The binder covers a patch of the divalent-cation tolerance protein CutA made up of two helical stretches and some neighbouring loop and strand residues. This surface mixes nonpolar side chains with arginines and a glutamate. The binder is a helical miniprotein of 89 residues.

Target sequence: MSRYLIEVPHEEDTVACARVVRIFLTSGSHFLSNADWGCEDGEHYAWIIMEADSREEARTILPPAFRQQARIINLNKFTVEEIDDILRYHRQPVAAT

Starting binder: SSKELVAFLKRVEHSDRLFNRFVELVAQRMGVSESEIEDINLGLMLHDFILVAQDPSYAPEMEAEMSPEEIRAVGEALAELAAEEAANQ

The predicted pose of the binder on its target:
């Protein structure tokens, strides 16, 4: 129904990262086994993009140990038409702040 | 049995109810509140127990990552959790 990004932080230590990766890979879950990892780029997170009916359904894909610290983001795509409609309704320059 | 132990520990790793109870029991044995327990760290410790249960040659690696007090507290908490589950069957 909706598209979610699941972002799971982990400790930056190489061994700690590898242990979290092992938990995901041995879980038996397609989503966990196909997580993307930023560790080699210095971004100590796992990321999963999936469709779910709710934020809480998306959160439950994670093993319990990882749910509280996970950030769940509802993702949207835009078209130029949608953005043009937004800009047209405001009838003003892009706001500076 | 070793196979039954591994299956049980994997259920704790993937069940909200069992994992939350595991956190409570560890907090009690360490004399801290549950809010002082970092769930990810406990998840890693649980996974070490799974690895050792599957292959005892991983015990030195667990001992490198966990203090003797942590190993005792986590092991006792898991044993108590298993006893609670057996009594509820």
């Amino acid at each position: 129904m909706s598209r979610y990004l699941i972002e799971v932080p982990h400790e930056e230590d190489t061994v700690a990262c590898a242990r979290v990766v092992r938990i995901f890979l041995t879980s038996g879950s397609h989503f966990l086994s196909n997580a993307d990892w930023g560790c080699e780029d210095g971004e100590h997170y796992a990321w999963i993009i999936m469709e779910a009916d709710s934020r809480e359904e998306a959160r439950t894909i994670l093993p319990p140990a990882f749910r509280q610290q996970a950030r769940i983001i509802n993702l949207n795509k835009f078209t130029v038409e949608e953005i043009d409609d937004i800009l047209r309704y405001h009838r003003q320059p892009v706001a500076a702040t | 049995s070793s196979k039954e132990l591994v299956a049980f520990l994997k259920r704790v790793e993937h069940s909200d109810r069992l994992f939350n109870r595991f956190v409570e029991l560890v907090a009690q044995r360490m004399g801290v509140s549950e809010s002082e327990i970092e769930d990810i760290n406990l998840g890693l410790m649980l996974h070490d127990f799974i690895l050792v249960a599957q292959d005892p040659s991983y015990a030195p690696e667990m001992e490198a990552e966990m203090s003797p007090e942590e190993i005792r507290a986590v092991g006792e908490a898991l044993a108590e959790l298993a006893a609670e589950e057996a009594a509820n069957q």

All structures and binding changes here come from computation on predicted interfaces, and none is measured.

Problem. Would you expect Asp16 to Val with Gly43 to His to help this binder engage the target?

Solution. No, the pair is predicted to hinder engagement severely and is not kept. Binder Asp16 forms a salt bridge with target Arg67, while Gly43, in helix 3, grazes target Ile23 and Ala65. The variant has no reliable bound structure. Valine cannot pair with arginine, and histidine may crowd a tight space, but this trial cannot separate the two effects.

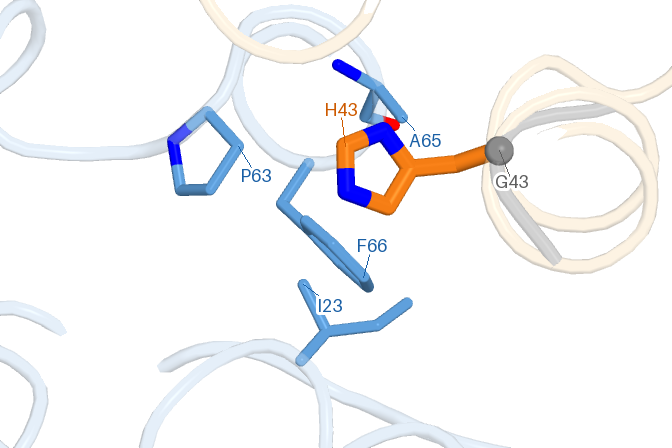
Gly43 to His, overlaid on the earlier pose near Ile23, Pro63, Ala65 and Phe66, with the old side chain gray, the new one orange and target residues blue. Only one of the repeated predictions is pictured each time, with dashes for its possible hydrogen bonds; the text follows the consensus of the predictions, so the two can differ.

Problem. Could Met45 to Lys with His47 to Glu give the binder a tighter hold on the target?

Solution. No, the predicted hold is far looser. In helix 3, Met45 brushes target Arg19 and His47 rests against target Ile23, but the variant cannot be placed with confidence. Lysine might repel the arginine, or glutamate might sit poorly against nonpolar isoleucine.

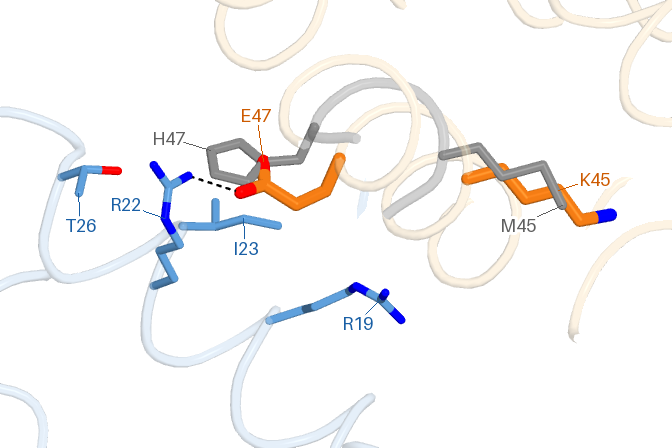
Met45 to Lys and His47 to Glu, with target Arg19, Arg22, Ile23 and Thr26.

Problem. How should the Glu65 to Asn variant rank against the best design so far in binding the target?

Solution. Far above it, by prediction, so Asn65 is carried forward. Glu65, in helix 4, both leans on target Arg19 and forms a salt bridge with it. Asparagine keeps only the close contact, which does not explain the gain. Since binder Asp48 already pairs with Arg19, a second acid there may be more burden than help.

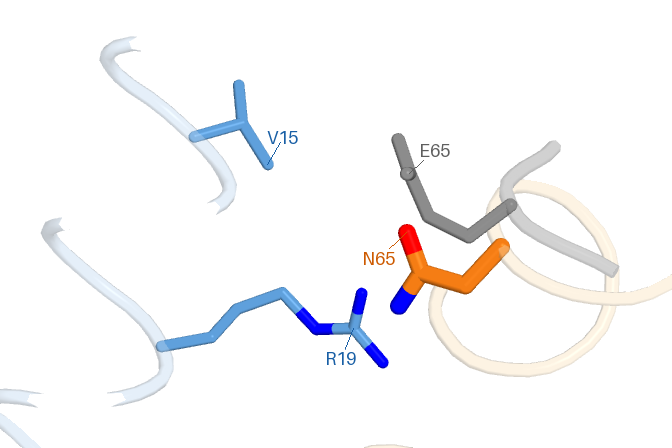
Glu65 to Asn, with target Val15 and Arg19.

Problem. Describe how a variant with Leu44 to Ser and Glu61 to Gln binds compared with the best design so far.

Solution. It is predicted to bind much more weakly. Leu44 lies against target Arg19 and Val20 and makes a backbone hydrogen bond to Arg19. Glu61, in helix 4, has a salt bridge with target Arg22. No dependable pose emerges for the variant, and the cause could be lost nonpolar bulk, lost charge or both.

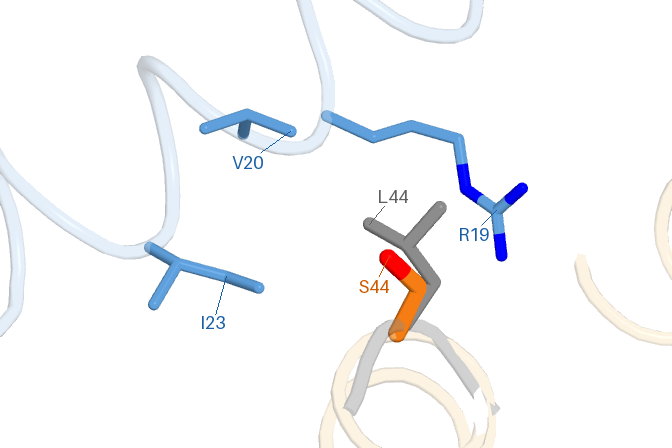
Leu44 to Ser, overlaid on the earlier pose near target Arg19, Val20 and Ile23.

Problem. Would you expect Glu61 to Arg to help the binder engage the target?

Solution. No, it should hinder engagement greatly, according to the model. The acid that pairs with target Arg22 becomes a positive side chain, and the bound arrangement becomes uncertain. Replacing attraction with repulsion is a likely reason.

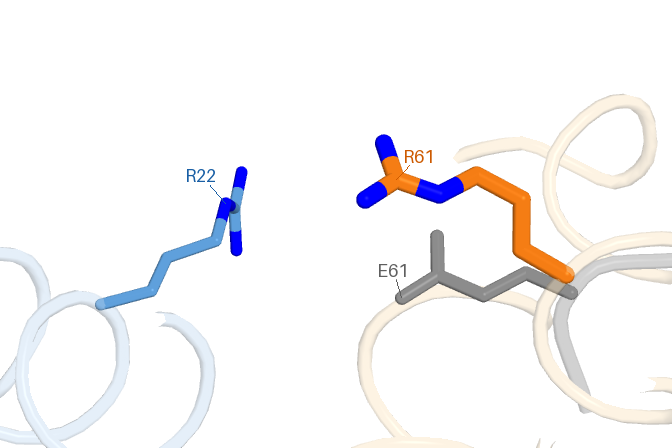
Glu61 to Arg, with target Arg22.

Problem. Could Glu61 to Gln alone tighten the hold?

Solution. No, the computed hold is much looser. Glutamine has nearly the shape of glutamate but no charge, and it trades the Arg22 salt bridge for no lasting target contact. The charge therefore seems essential. This substitution could also account for the earlier result with Ser44, leaving serine's own effect unknown.

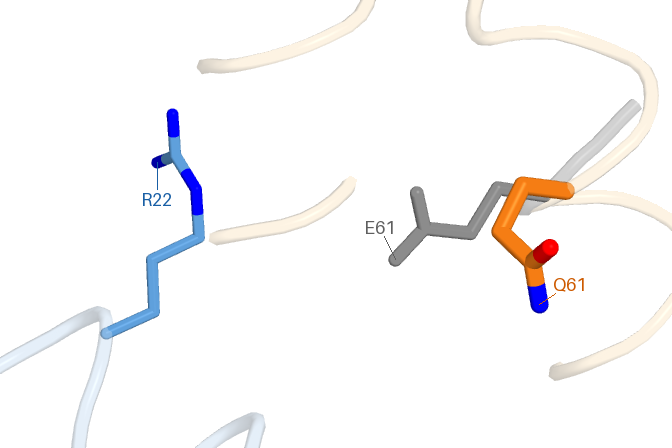
Glu61 to Gln, with target Arg22.

Problem. Where should His47 to Tyr with Glu61 to Phe rank against the best design so far?

Solution. Far below it in predicted binding. Tyr47 keeps histidine's contact with target Ile23 and also reaches Arg22, lying against it and forming a hydrogen bond. Phe61 loses the Arg22 salt bridge and finds no stable partner. The missing acid is the likelier cause, though tyrosine is not tested alone.

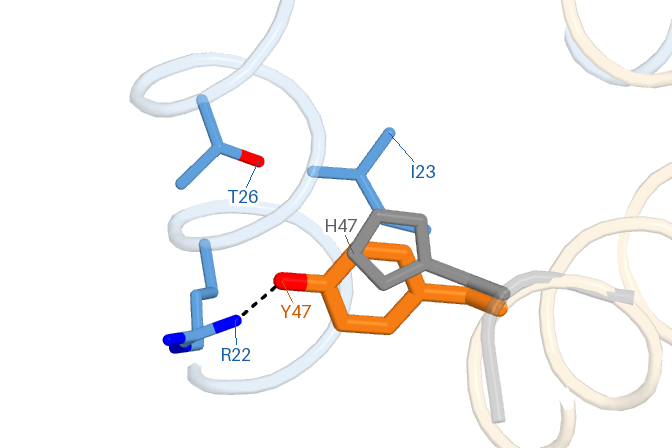
His47 to Tyr, with target Arg22, Ile23 and Thr26.

Problem. Describe how the Asp48 to Asn variant binds compared with the best design so far.

Solution. Its predicted binding is far weaker. Asp48, in helix 3, forms a salt bridge with target Arg19, and the similarly sized neutral amide yields no trustworthy complex. With Asn65 already in place, this removes the remaining acid paired with Arg19, which suggests that the arginine needs one.

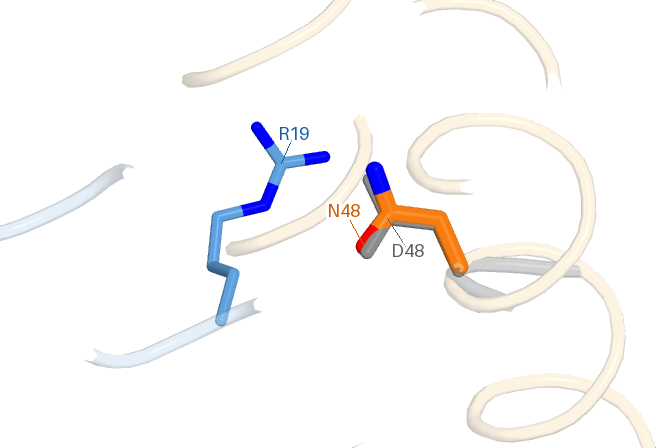
Asp48 to Asn, overlaid on the earlier pose near target Arg19.

Problem. Would you expect Ser15 to Gln with Asn65 to Glu to help engagement?

Solution. No, a large loss is predicted. Ser15, in a binder loop, lightly touches target Pro64, and Asn65 rests against Arg19. The variant's placement is too uncertain to assign new contacts. Restoring Glu65 undoes the earlier gain and probably contributes, while the effect of Gln15 remains open.

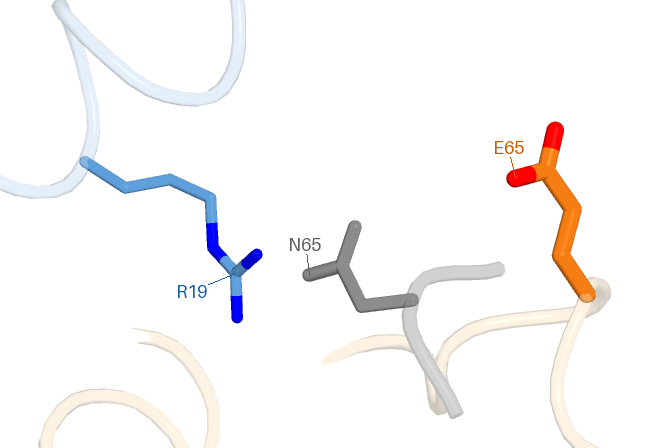
Asn65 to Glu, overlaid on the earlier pose near target Arg19.

Problem. Could Ser15 to Thr with Phe19 to Tyr give a tighter hold?

Solution. No, the modelled hold is looser. Thr15 skims target Pro64 as serine does, and Tyr19, in helix 2, covers Pro64 and Ala65 as phenylalanine does. Elsewhere, a hydrogen bond between the backbones of binder Ile40 and target Ala65 disappears. The added methyl or hydroxyl group may shift the fit, but neither is isolated.

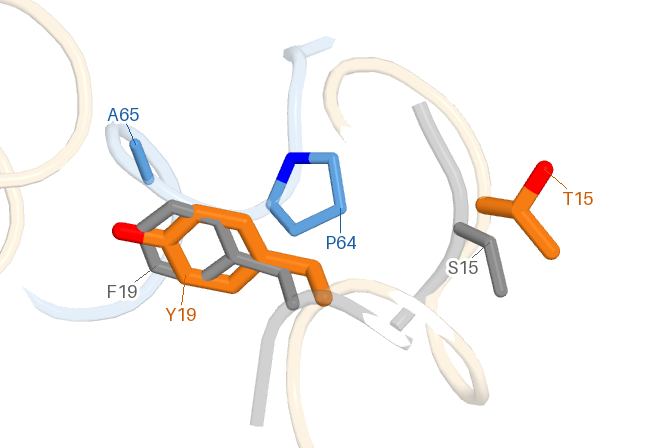
Ser15 to Thr and Phe19 to Tyr, with target Pro64 and Ala65.

Problem. How should Glu61 to Thr rank against the best design so far?

Solution. The prediction puts it far below. Short, neutral threonine gives up the Arg22 salt bridge and makes no consistent target contact. Binder His47 gains a hydrogen bond to Arg22, while Ile40 loses its backbone bond to Ala65. As with Tyr47, a hydrogen bond appears to be a poor replacement for the charge pair.

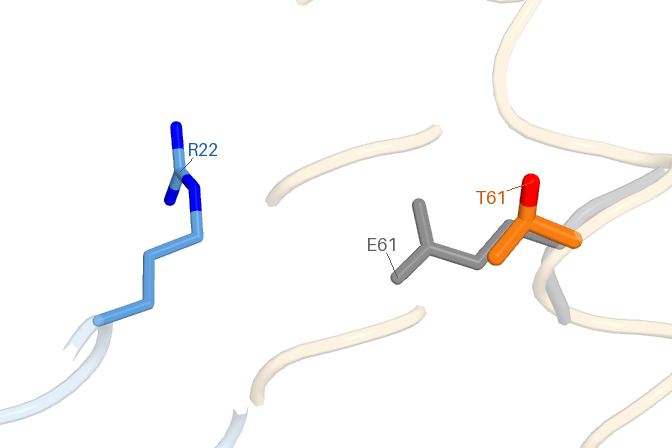
Glu61 to Thr, with target Arg22.

Problem. Describe how the Asn41 to His variant binds compared with the best design so far.

Solution. It is expected to bind about equally well, and Asn41 stays. In helix 3, asparagine only just reaches target Glu11, whereas histidine forms a hydrogen bond with it. The new bond may do little more than replace bonds to water.

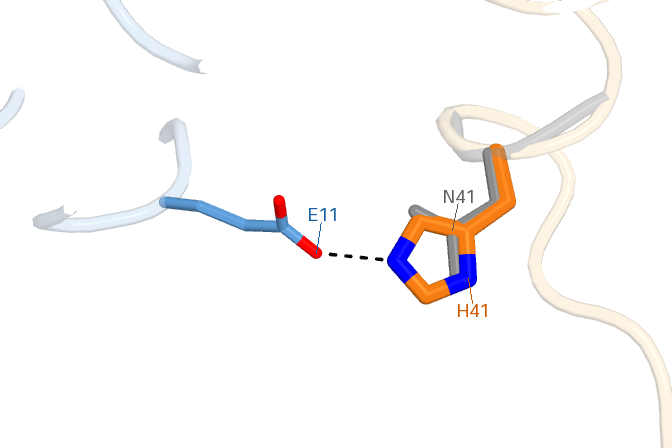
Asn41 to His, with target Glu11.

Problem. Would you expect His14 to Asn with Asp16 to Glu to help engagement?

Solution. Yes, the model indicates that it should help, and both substitutions are carried forward. His14, in helix 1, presses against target Pro63, while the smaller asparagine only grazes Pro63 and Pro64. Glu16 preserves the salt bridge with Arg67. Less bulk beside the prolines or a longer reach to the arginine could help, but neither can be credited separately.

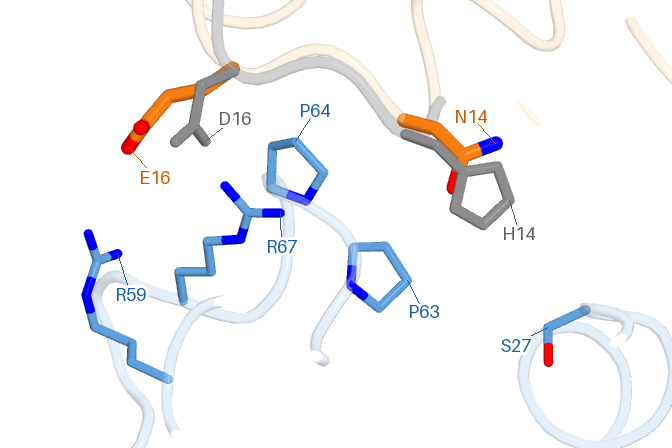
His14 to Asn and Asp16 to Glu, with target Ser27, Arg59, Pro63, Pro64 and Arg67.

Problem. Could Glu38 to Pro give a tighter hold?

Solution. No, the predicted hold stays similar, and proline is not adopted. Glu38, in a binder loop, sits near the like-charged target Glu11. Proline removes that pairing but makes no persistent contact, and binder Leu44 loses touch with target Val20. Relief from repulsion may be offset by the lost packing.

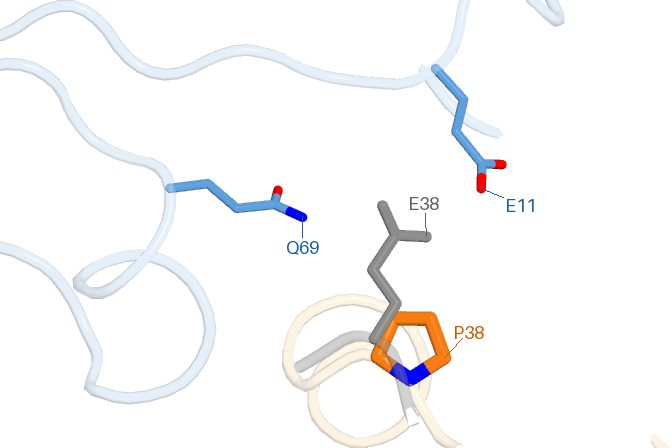
Glu38 to Pro, with target Glu11 and Gln69.

Problem. How should Leu44 to Met rank against the best design so far?

Solution. About level in computed binding, so leucine remains. Methionine lies against target Arg19 and Val20 as leucine does, although the backbone hydrogen bond to Arg19 is absent. Similar nonpolar bulk seems to be enough here.

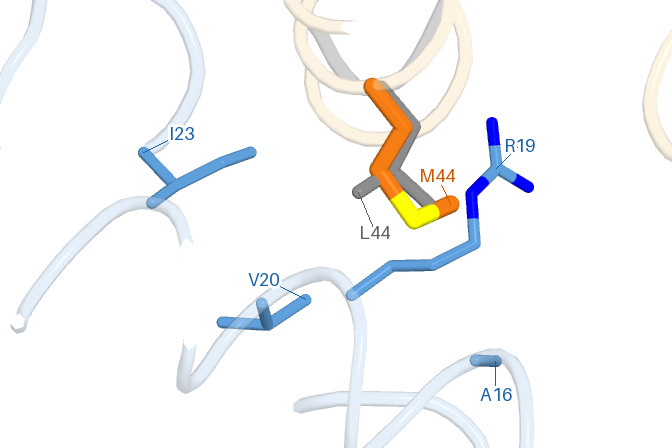
Leu44 to Met, with target Ala16, Arg19, Val20 and Ile23.

Problem. Describe how a variant with Gly43 to Lys and His47 to Phe binds compared with the best design so far.

Solution. It is modelled as binding far more weakly. Gly43 sits just within reach of target Ile23 and Ala65, and His47 leans on Ile23, but the variant has no credible bound pose. Both trials that enlarge Gly43 fare badly, hinting at a lack of room, though each includes a second substitution.

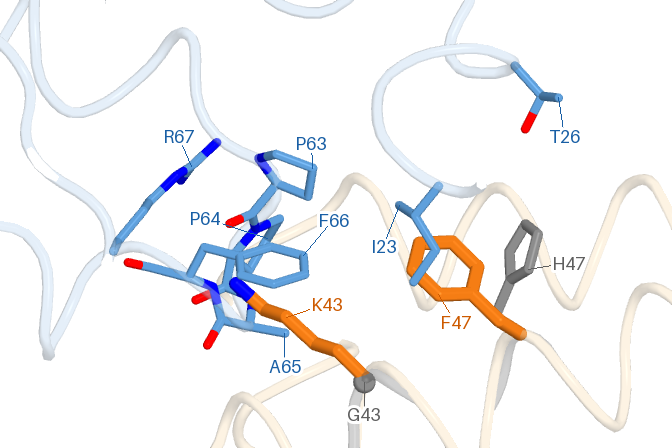
Gly43 to Lys and His47 to Phe, overlaid on the earlier pose near target Ile23, Thr26 and Pro63 through Arg67.

Problem. Would you expect Glu38 to Asp to help engagement?

Solution. Yes, it is predicted to help, and it is kept. Aspartate remains near the negative target Glu11 but adds a hydrogen bond to target Gln69. Since removing the charge with proline changes little, the shorter side chain's new bond is a plausible source of the gain.

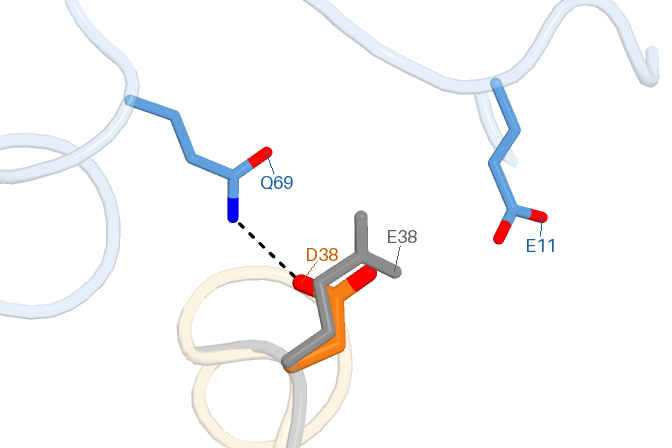
Glu38 to Asp, with target Glu11 and Gln69.

The best design overall combines His14 to Asn, Asp16 to Glu, Glu38 to Asp and Glu65 to Asn. It has a confidently modelled interface and is predicted to bind far better than the start.

Final binder: SSKELVAFLKRVENSERLFNRFVELVAQRMGVSESEIDDINLGLMLHDFILVAQDPSYAPEMEANMSPEEIRAVGEALAELAAEEAANQ

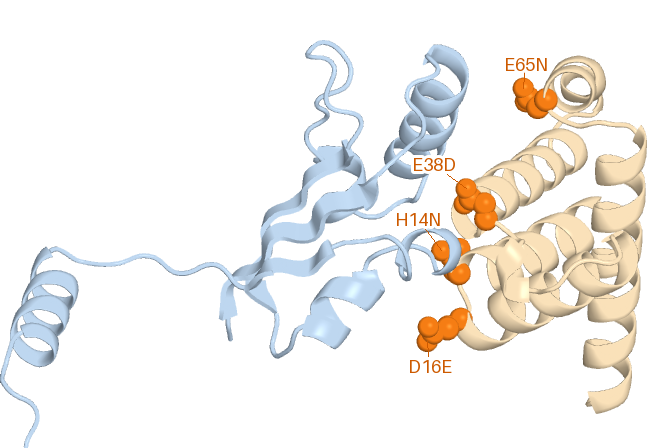
The final complex, with the target pale blue, the binder pale orange and the side chains that differ from the start as orange spheres.

The predictions favor one acidic partner for each of three target arginines: binder Asp48 for Arg19, Glu61 for Arg22 and Glu16 for Arg67. The evidence is strongest at positions 48 and 61, where neutral replacements alone cause large predicted losses. At binder position 65, asparagine is preferred to a second acid beside Arg19. Binder Tyr58 also lies against Arg22 and hydrogen bonds to it, though it is never varied.

Around these charges, the modelled interface uses binder Phe19 against target Pro64 and Ala65, Ile40 against Pro9, Phe66 and Gln69, leucine or methionine at position 44 against Arg19 and Val20, and His47 against Ile23. A short Asp38 suits target Gln69, and Asn14 is favored in combination with Glu16. The predictions argue against neutralizing Asp48 or Glu61, reversing the charge of Glu61 and, more tentatively, adding bulk at Gly43.